# Stepwise substitutions in a minibinder against a plasmid maintenance system killer protein

The target is a plasmid maintenance system killer protein from Cytophagales.

Target sequence: MTIRFATQQLEDWFVGDYQGKQPFSEAVLKAYQKTIRKLDAADSLAILRQNKSLNFHPLKRDLEGKYAVRVNMQYRIILSIDDEGEIQILLIEQLTDYH

Starting minibinder: SKYKGMTPEELIAKMKEKLPENEDDSDESKRIKKKFKQMVKLYNRIMAGAGKMSKEELEEKLEIVREVLRTLLYQLMAIIARVRARNQ

The two are predicted to dock like this:
Amino acid sequence: MTIRFATQQLEDWFVGDYQGKQPFSEAVLKAYQKTIRKLDAADSLAILRQNKSLNFHPLKRDLEGKYAVRVNMQYRIILSIDDEGEIQILLIEQLTDYH
Amino acid sequence: SKYKGMTPEELIAKMKEKLPENEDDSDESKRIKKKFKQMVKLYNRIMAGAGKMSKEELEEKLEIVREVLRTLLYQLMAIIARVRARNQ
């Protein structure tokens, strides 16, 4: 899937362009990178839905119209989908806990 | 933001310049090249239809293409830098 990032920080975390103290551990940021690579490698939303480890699902209420994927036991990625007719684009919006 | 001042046209030109410099043969690198080709096609389609869009609609579509291209260039340059560091 084609991927965009809502913030420069989310993008910097993915490419590994960061130094010093971060709001997440290195293990969490590596799991984030691995999760983004799984999204990148998936050819369609149908493939994302089939990947049980991603737990790709729609969100409700104040996050209606957005989706989540699992990073680990504590963290998830919140994303939205932009459909340009020929191509679906994943907008990575947030790395956050399950609270 | 990395490369934020570049137009879609400048980003396309830069990608064409830098893709041959990438010696990495991973699936990640192959996907960058595939997605770049897809974005060039989308850009060309948007420009071919520009006369049938409002100015605002055209700018919105081009900004999406610009941001995807910028993201691909950043990823590509990060890969190139890593490969060059390993070969030092």

All structures and binding changes here were predicted by a computational model, and none was measured.

## Trial 1: K2F + E67Q

In the starting binder, K2 lay in the N-terminal loop and hydrogen-bonded through its backbone to target Q8, while E67 in helix 3 rested against target R4. Replacing both improved predicted binding, and the pair was carried forward.

F2 now lay against target E11, and Q67 hydrogen-bonded to target R4. Binder Y74 gained a hydrogen bond to the backbone of target V15, although some helix 3 packing was lost. Neither substitution was tested alone, so the credit cannot be divided.

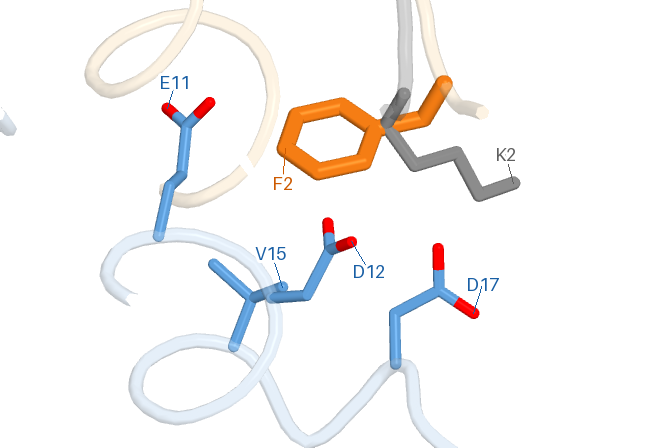
K2F near target E11, D12, V15 and D17, with the old binder overlaid on the new pose (old side chain gray, new orange, target residues blue). Each close-up shows one of several predicted models, with close polar atoms joined by dashes; only those that persist from model to model count as bonds in the text.

## Trial 2: R31H

Binder R31, in helix 2, formed a salt bridge with target D40 and touched A41. Histidine here was predicted to be harmful and was dropped.

H31 still contacted D40 and hydrogen-bonded to its backbone, but the salt bridge was gone. Shorter and usually uncharged, histidine was probably a poor substitute for arginine beside this acid.

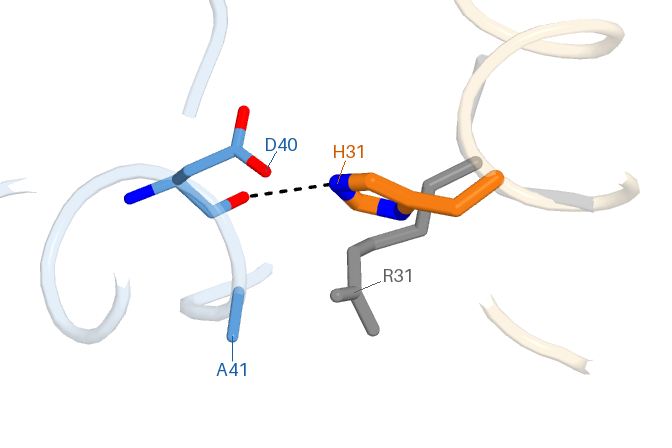
R31H beside target D40 and A41.

## Trial 3: Y74T

Y74, in binder helix 3, leaned on target V15 and hydrogen-bonded to its backbone. With threonine, predicted binding was essentially unchanged, so tyrosine stayed.

T74 kept the side-chain contact with V15 but lacked the hydrogen bond, suggesting that neither that bond nor the large ring was essential.

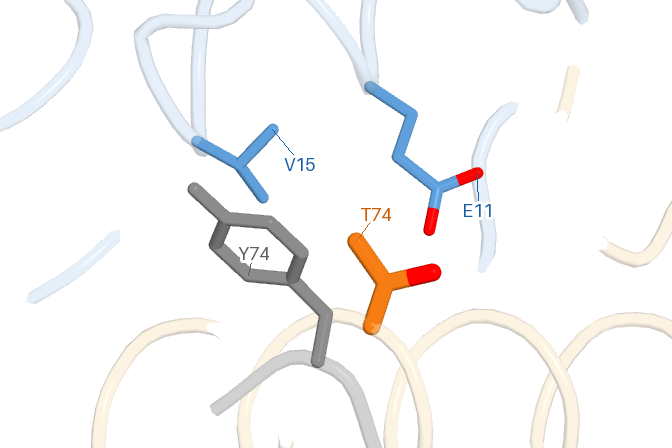
Y74T with target E11 and V15.

## Trial 4: Q75M

The neighboring binder residue, Q75, only grazed target F14 and D40. Methionine was predicted to be helpful and joined the best design so far.

M75 settled against F14, and binder V68 regained contact with target R4. A flexible, nonpolar side chain probably suited the aromatic ring better than a polar amide, which is costly to shield from water.

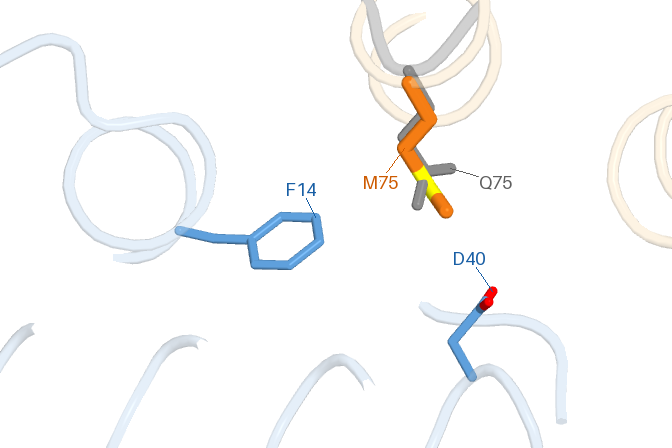
Q75M next to target F14 and D40.

## Trial 5: K35R

From helix 2, binder K35 formed a salt bridge with target D40, hydrogen-bonded to the backbones of M1 and D40, and touched T2. Arginine left predicted binding about the same and was not adopted.

R35 preserved all these interactions and added packing against M1 and D40. Either long, positive side chain seemed able to do the job.

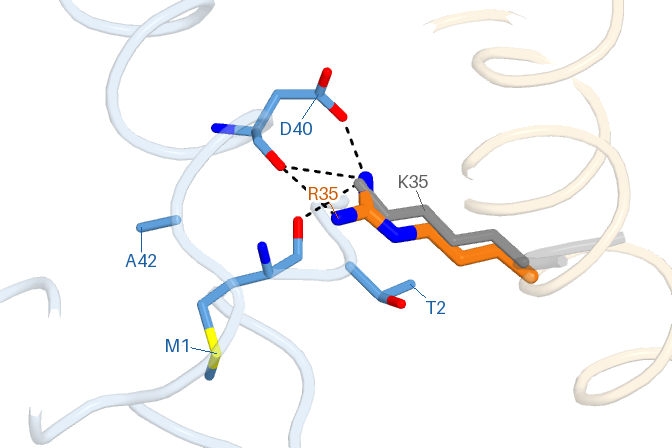
K35R among target M1, T2, D40 and A42.

## Trial 6: K4R

K4, in the binder's N-terminal loop, made only glancing contact with target Q8. The substitution was predicted to be harmless but offered no gain, so lysine remained.

The arginine lay against Q8 and formed a salt bridge with target D12. An ion pair on a potentially mobile loop may contribute little, since water competes for both charges.

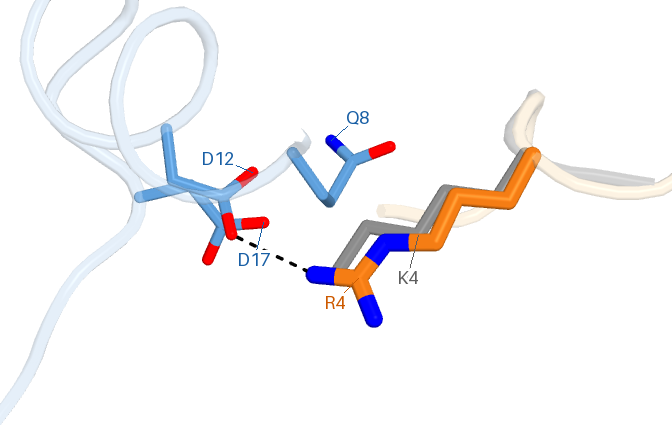
K4R near target Q8, D12 and D17.

## Trial 7: T71P

Binder T71, in helix 3, sat against target F5 and F14 and hydrogen-bonded to E11. Predicted binding improved with proline, which was carried forward.

P71 kept both aromatic contacts and gave up the hydrogen bond, while binder S1 gained one to E11. Proline's compact, nonpolar ring may have fitted the two phenylalanines well. Proline normally disrupts helices because it cannot donate a backbone hydrogen bond, so this result should not be generalized to other helical sites.

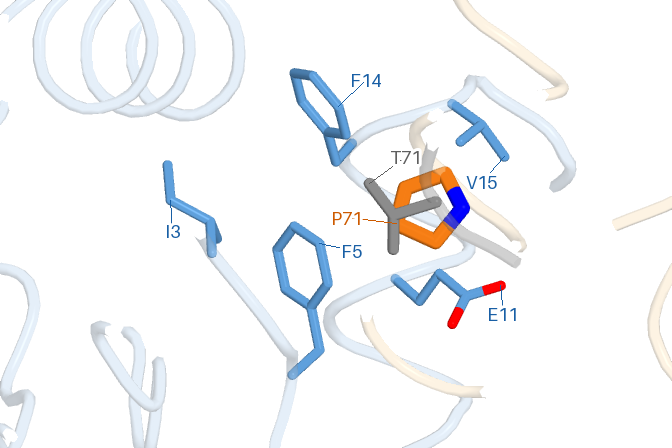
T71P with target I3, F5, E11, F14 and V15.

## Trial 8: R31Y + Q38D

Both positions lay in binder helix 2, where R31 paired with target D40 and touched A41, and Q38 just brushed T2 and I87. Together, the substitutions were predicted to be very harmful and were discarded.

The model could not place this variant reliably, so its contacts could not be interpreted. Removing a positive charge and adding a negative one may have disfavored the approach to D40, but this trial could not separate the two effects.

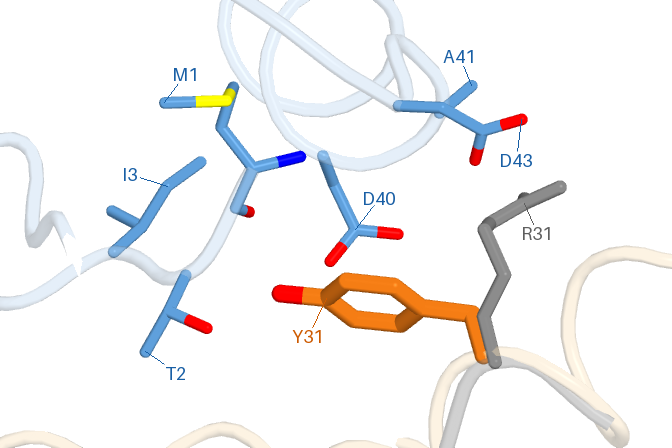
R31Y near target M1, T2, I3, D40, A41 and D43, with the variant overlaid on the earlier design's pose.

## Trial 9: V68F

V68, in binder helix 3, nestled against target T2, R4 and I89. Phenylalanine sharply reduced predicted binding, and valine was retained.

F68 touched the same residues plus I3, and new salt bridges appeared elsewhere. However, binder S1 lost its hydrogen bonds to target E11 and D12, and binder M39 separated from target I87. The ring was probably too bulky for this spot on the target's strands and shifted the binder.

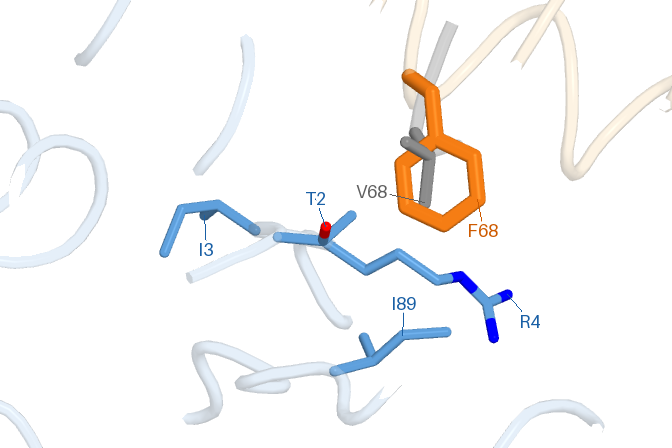
V68F against target T2, I3, R4 and I89.

## Trial 10: K4S + L42N

In the best design so far, loop residue K4 touched target Q8 and formed a salt bridge with D12, while L42 in helix 2 contacted target E84. Predicted binding was effectively unchanged by the pair, which was not kept.

S4 scarcely reached Q8. N42 rested against target I87, which binder M39 no longer touched. Both positions appeared tolerant, although opposing effects could have canceled.

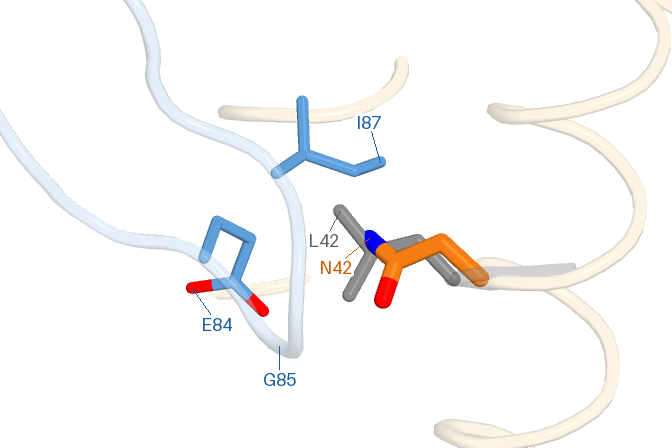
L42N beside target E84, G85 and I87.

## Trial 11: R45K

Binder R45, in helix 2, was only marginally in contact with target E84 and G85. Lysine proved neutral in the prediction, and arginine stayed.

K45 just skimmed G85, as might be expected for a conservative exchange at the interface's edge. Binder S1 also lost its hydrogen bonds to target E11 and D12, without apparent cost.

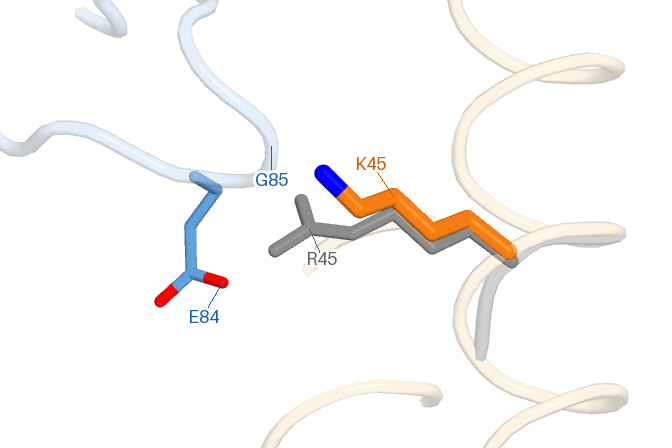
R45K near target E84 and G85.

## Trial 12: S1D + R31E

At the binder's N-terminus, S1 hydrogen-bonded to target E11 and, through its backbone, to D12 and D17. Binder R31 held its salt bridge with target D40. Introducing both acids reduced predicted binding, and the variant was set aside.

D1 ended up close to target D17, and E31 close to target D43. Repulsion at either site, together with the missing salt bridge, could explain the decline.

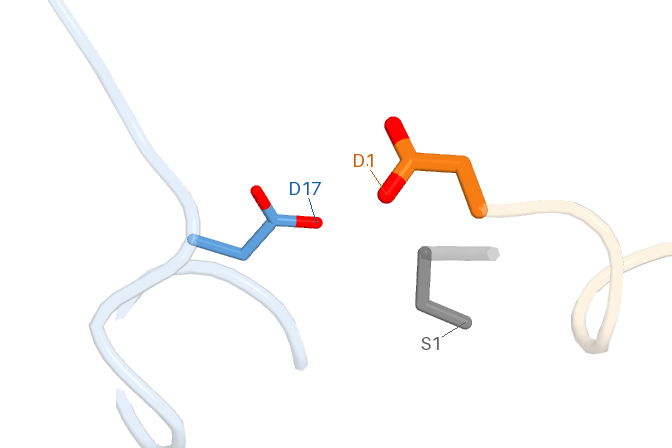
S1D near target D17, with the old binder overlaid on the new pose.

## Trial 13: S1K + K35L

Binder S1 bonded to target E11, D12 and D17, while binder K35 engaged the charge of target D40 and the backbones of M1 and D40. This combination was predicted to be harmful and was not retained.

K1 hardly contacted D17, and L35 only rested against target T2. Leucine cannot supply lysine's charge or side-chain hydrogen bonds, a plausible cause, but the change at position 1 may also have mattered.

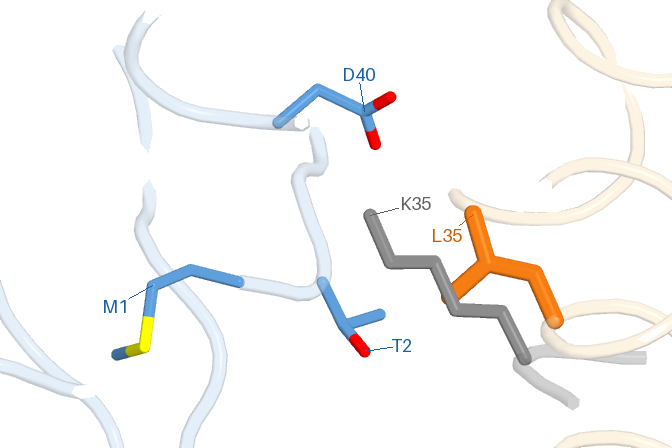
K35L with target M1, T2 and D40.

## Trial 14: M53L + P71R

M53, in a binder loop, had no consistent contact with the target, whereas binder P71 sat against target F5 and F14. Predicted binding was greatly reduced, so both substitutions were dropped.

L53 likewise made no lasting contact. R71 formed a salt bridge with target E11 and still touched F5, but lost F14. A long, charged residue on this aromatic patch was the likelier cause, although M53L was not tested separately.

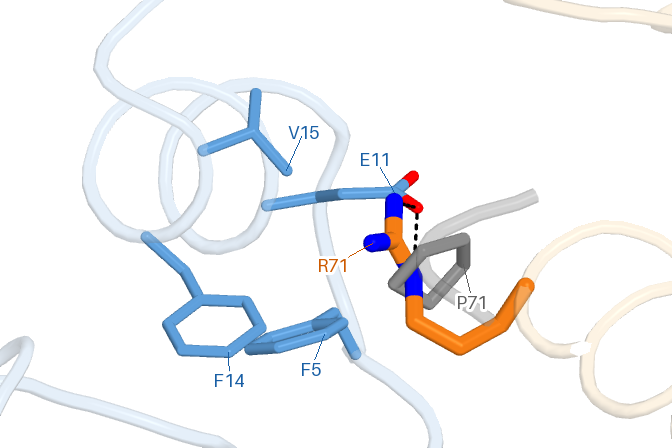
P71R among target F5, E11, F14 and V15.

## Trial 15: P71Q

Here P71, the binder's contact with target F5 and F14, was replaced on its own. The substitution was predicted to be strongly harmful, and proline stayed.

Q71 touched both rings and target E11, while binder I64 lost target E84 and binder S1 lost two hydrogen bonds. Merely reaching the phenylalanines was evidently insufficient. Considered alongside threonine and arginine, glutamine suggested that this site favored a compact, largely nonpolar residue.

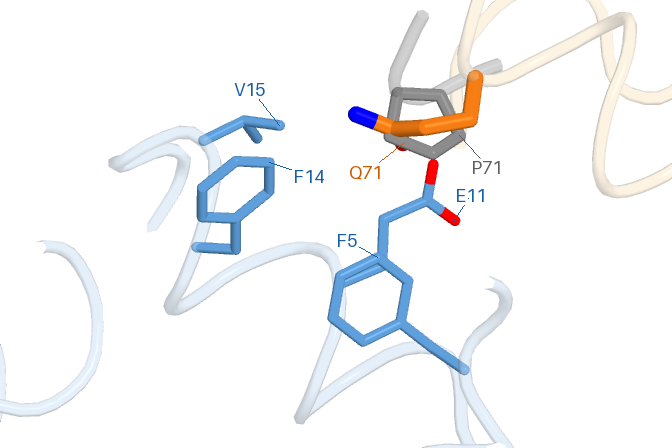
P71Q with target F5, E11, F14 and V15.

## Trial 16: K35R

This substitution was tried again, now with P71 present. Binder K35 still formed its salt bridge with target D40 and hydrogen bonds to the M1 and D40 backbones. Once more, predicted binding was about unchanged, and lysine was kept.

R35 retained both bonds to D40 and lay against M1 and T2, without the hydrogen bond to M1. Preserving the link to D40 may have been enough.

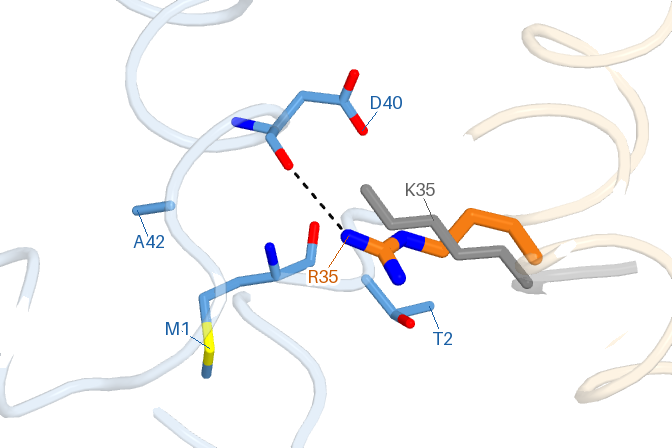
K35R beside target M1, T2, D40 and A42.

## Trial 17: K4N

The binder's loop residue K4 contacted target Q8 and paired with D12. Asparagine was predicted to be harmless, with no advantage, and was not carried forward.

N4 hydrogen-bonded to Q8 and gave up the salt bridge. As with arginine and serine, the result suggested that charge at this position mattered little.

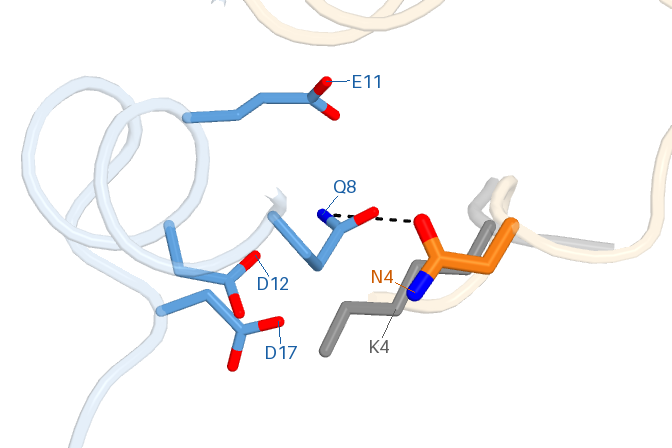
K4N near target Q8, E11, D12 and D17.

## Trial 18: R31Y

Binder R31, which paired with target D40 and touched A41, was now changed to tyrosine without Q38D. Predicted binding was severely reduced, and arginine remained.

Y31 lay against target F14 and D40 but formed no salt bridge, and binder K35 lost its hydrogen bond to target M1. Tyrosine alone was thus enough for a large predicted loss. Every variant that replaced R31 fared worse, pointing to a need for positive charge beside D40, with the ring's bulk perhaps adding to the cost here.

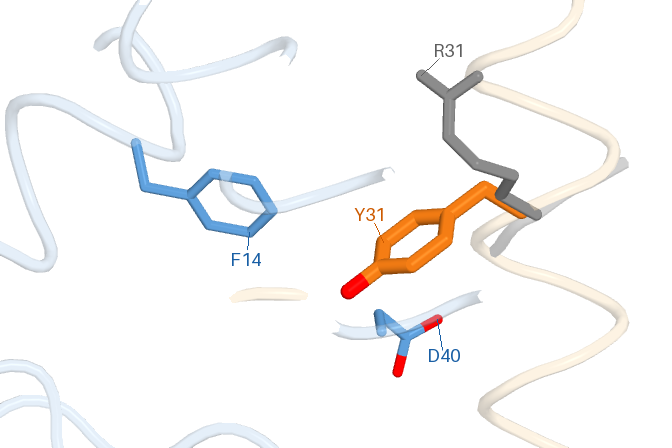
R31Y with target F14 and D40, with the old binder overlaid on the new pose.

## The best design

The best design carried K2F + E67Q + T71P + Q75M. Its predicted binding was greatly improved over the start, and its interface was modelled with confidence.

Final sequence: SFYKGMTPEELIAKMKEKLPENEDDSDESKRIKKKFKQMVKLYNRIMAGAGKMSKEELEEKLEIVRQVLRPLLYMLMAIIARVRARNQ

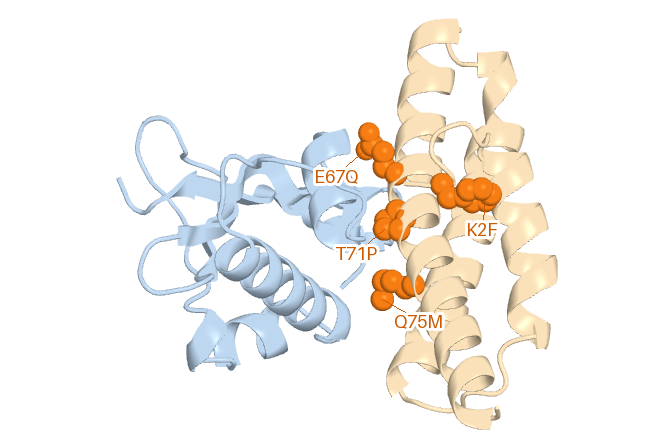
The whole final complex, with the target pale blue, the binder pale orange and side chains that differ from the start shown as orange spheres.

## What this target wants from a binder

The predictions favored close nonpolar packing from binder helix 3: compact proline at 71 against target F5 and F14, methionine at 75 against F14, and valine at 68 against T2, R4 and I89. From helix 2, they favored positive charge facing target D40, with arginine at 31 and either lysine or arginine at 35.

Binder Q67 hydrogen-bonded to target R4, but its benefit was never separated from that of F2. Binder M39, K61, I64 and R70 also contacted the target and went untested. Positions 4, 45 and 74, and probably 42, tolerated the alternatives tried.

The predictions argued against an aromatic ring at 31 or 68, long polar side chains at 71, and losing the charge at 31. Paired substitutions also cautioned against a nonpolar residue at 35 and acids near target D17 or D43. Overall, they favored side chains whose size and chemistry matched the site, since extra contacts often brought no predicted gain.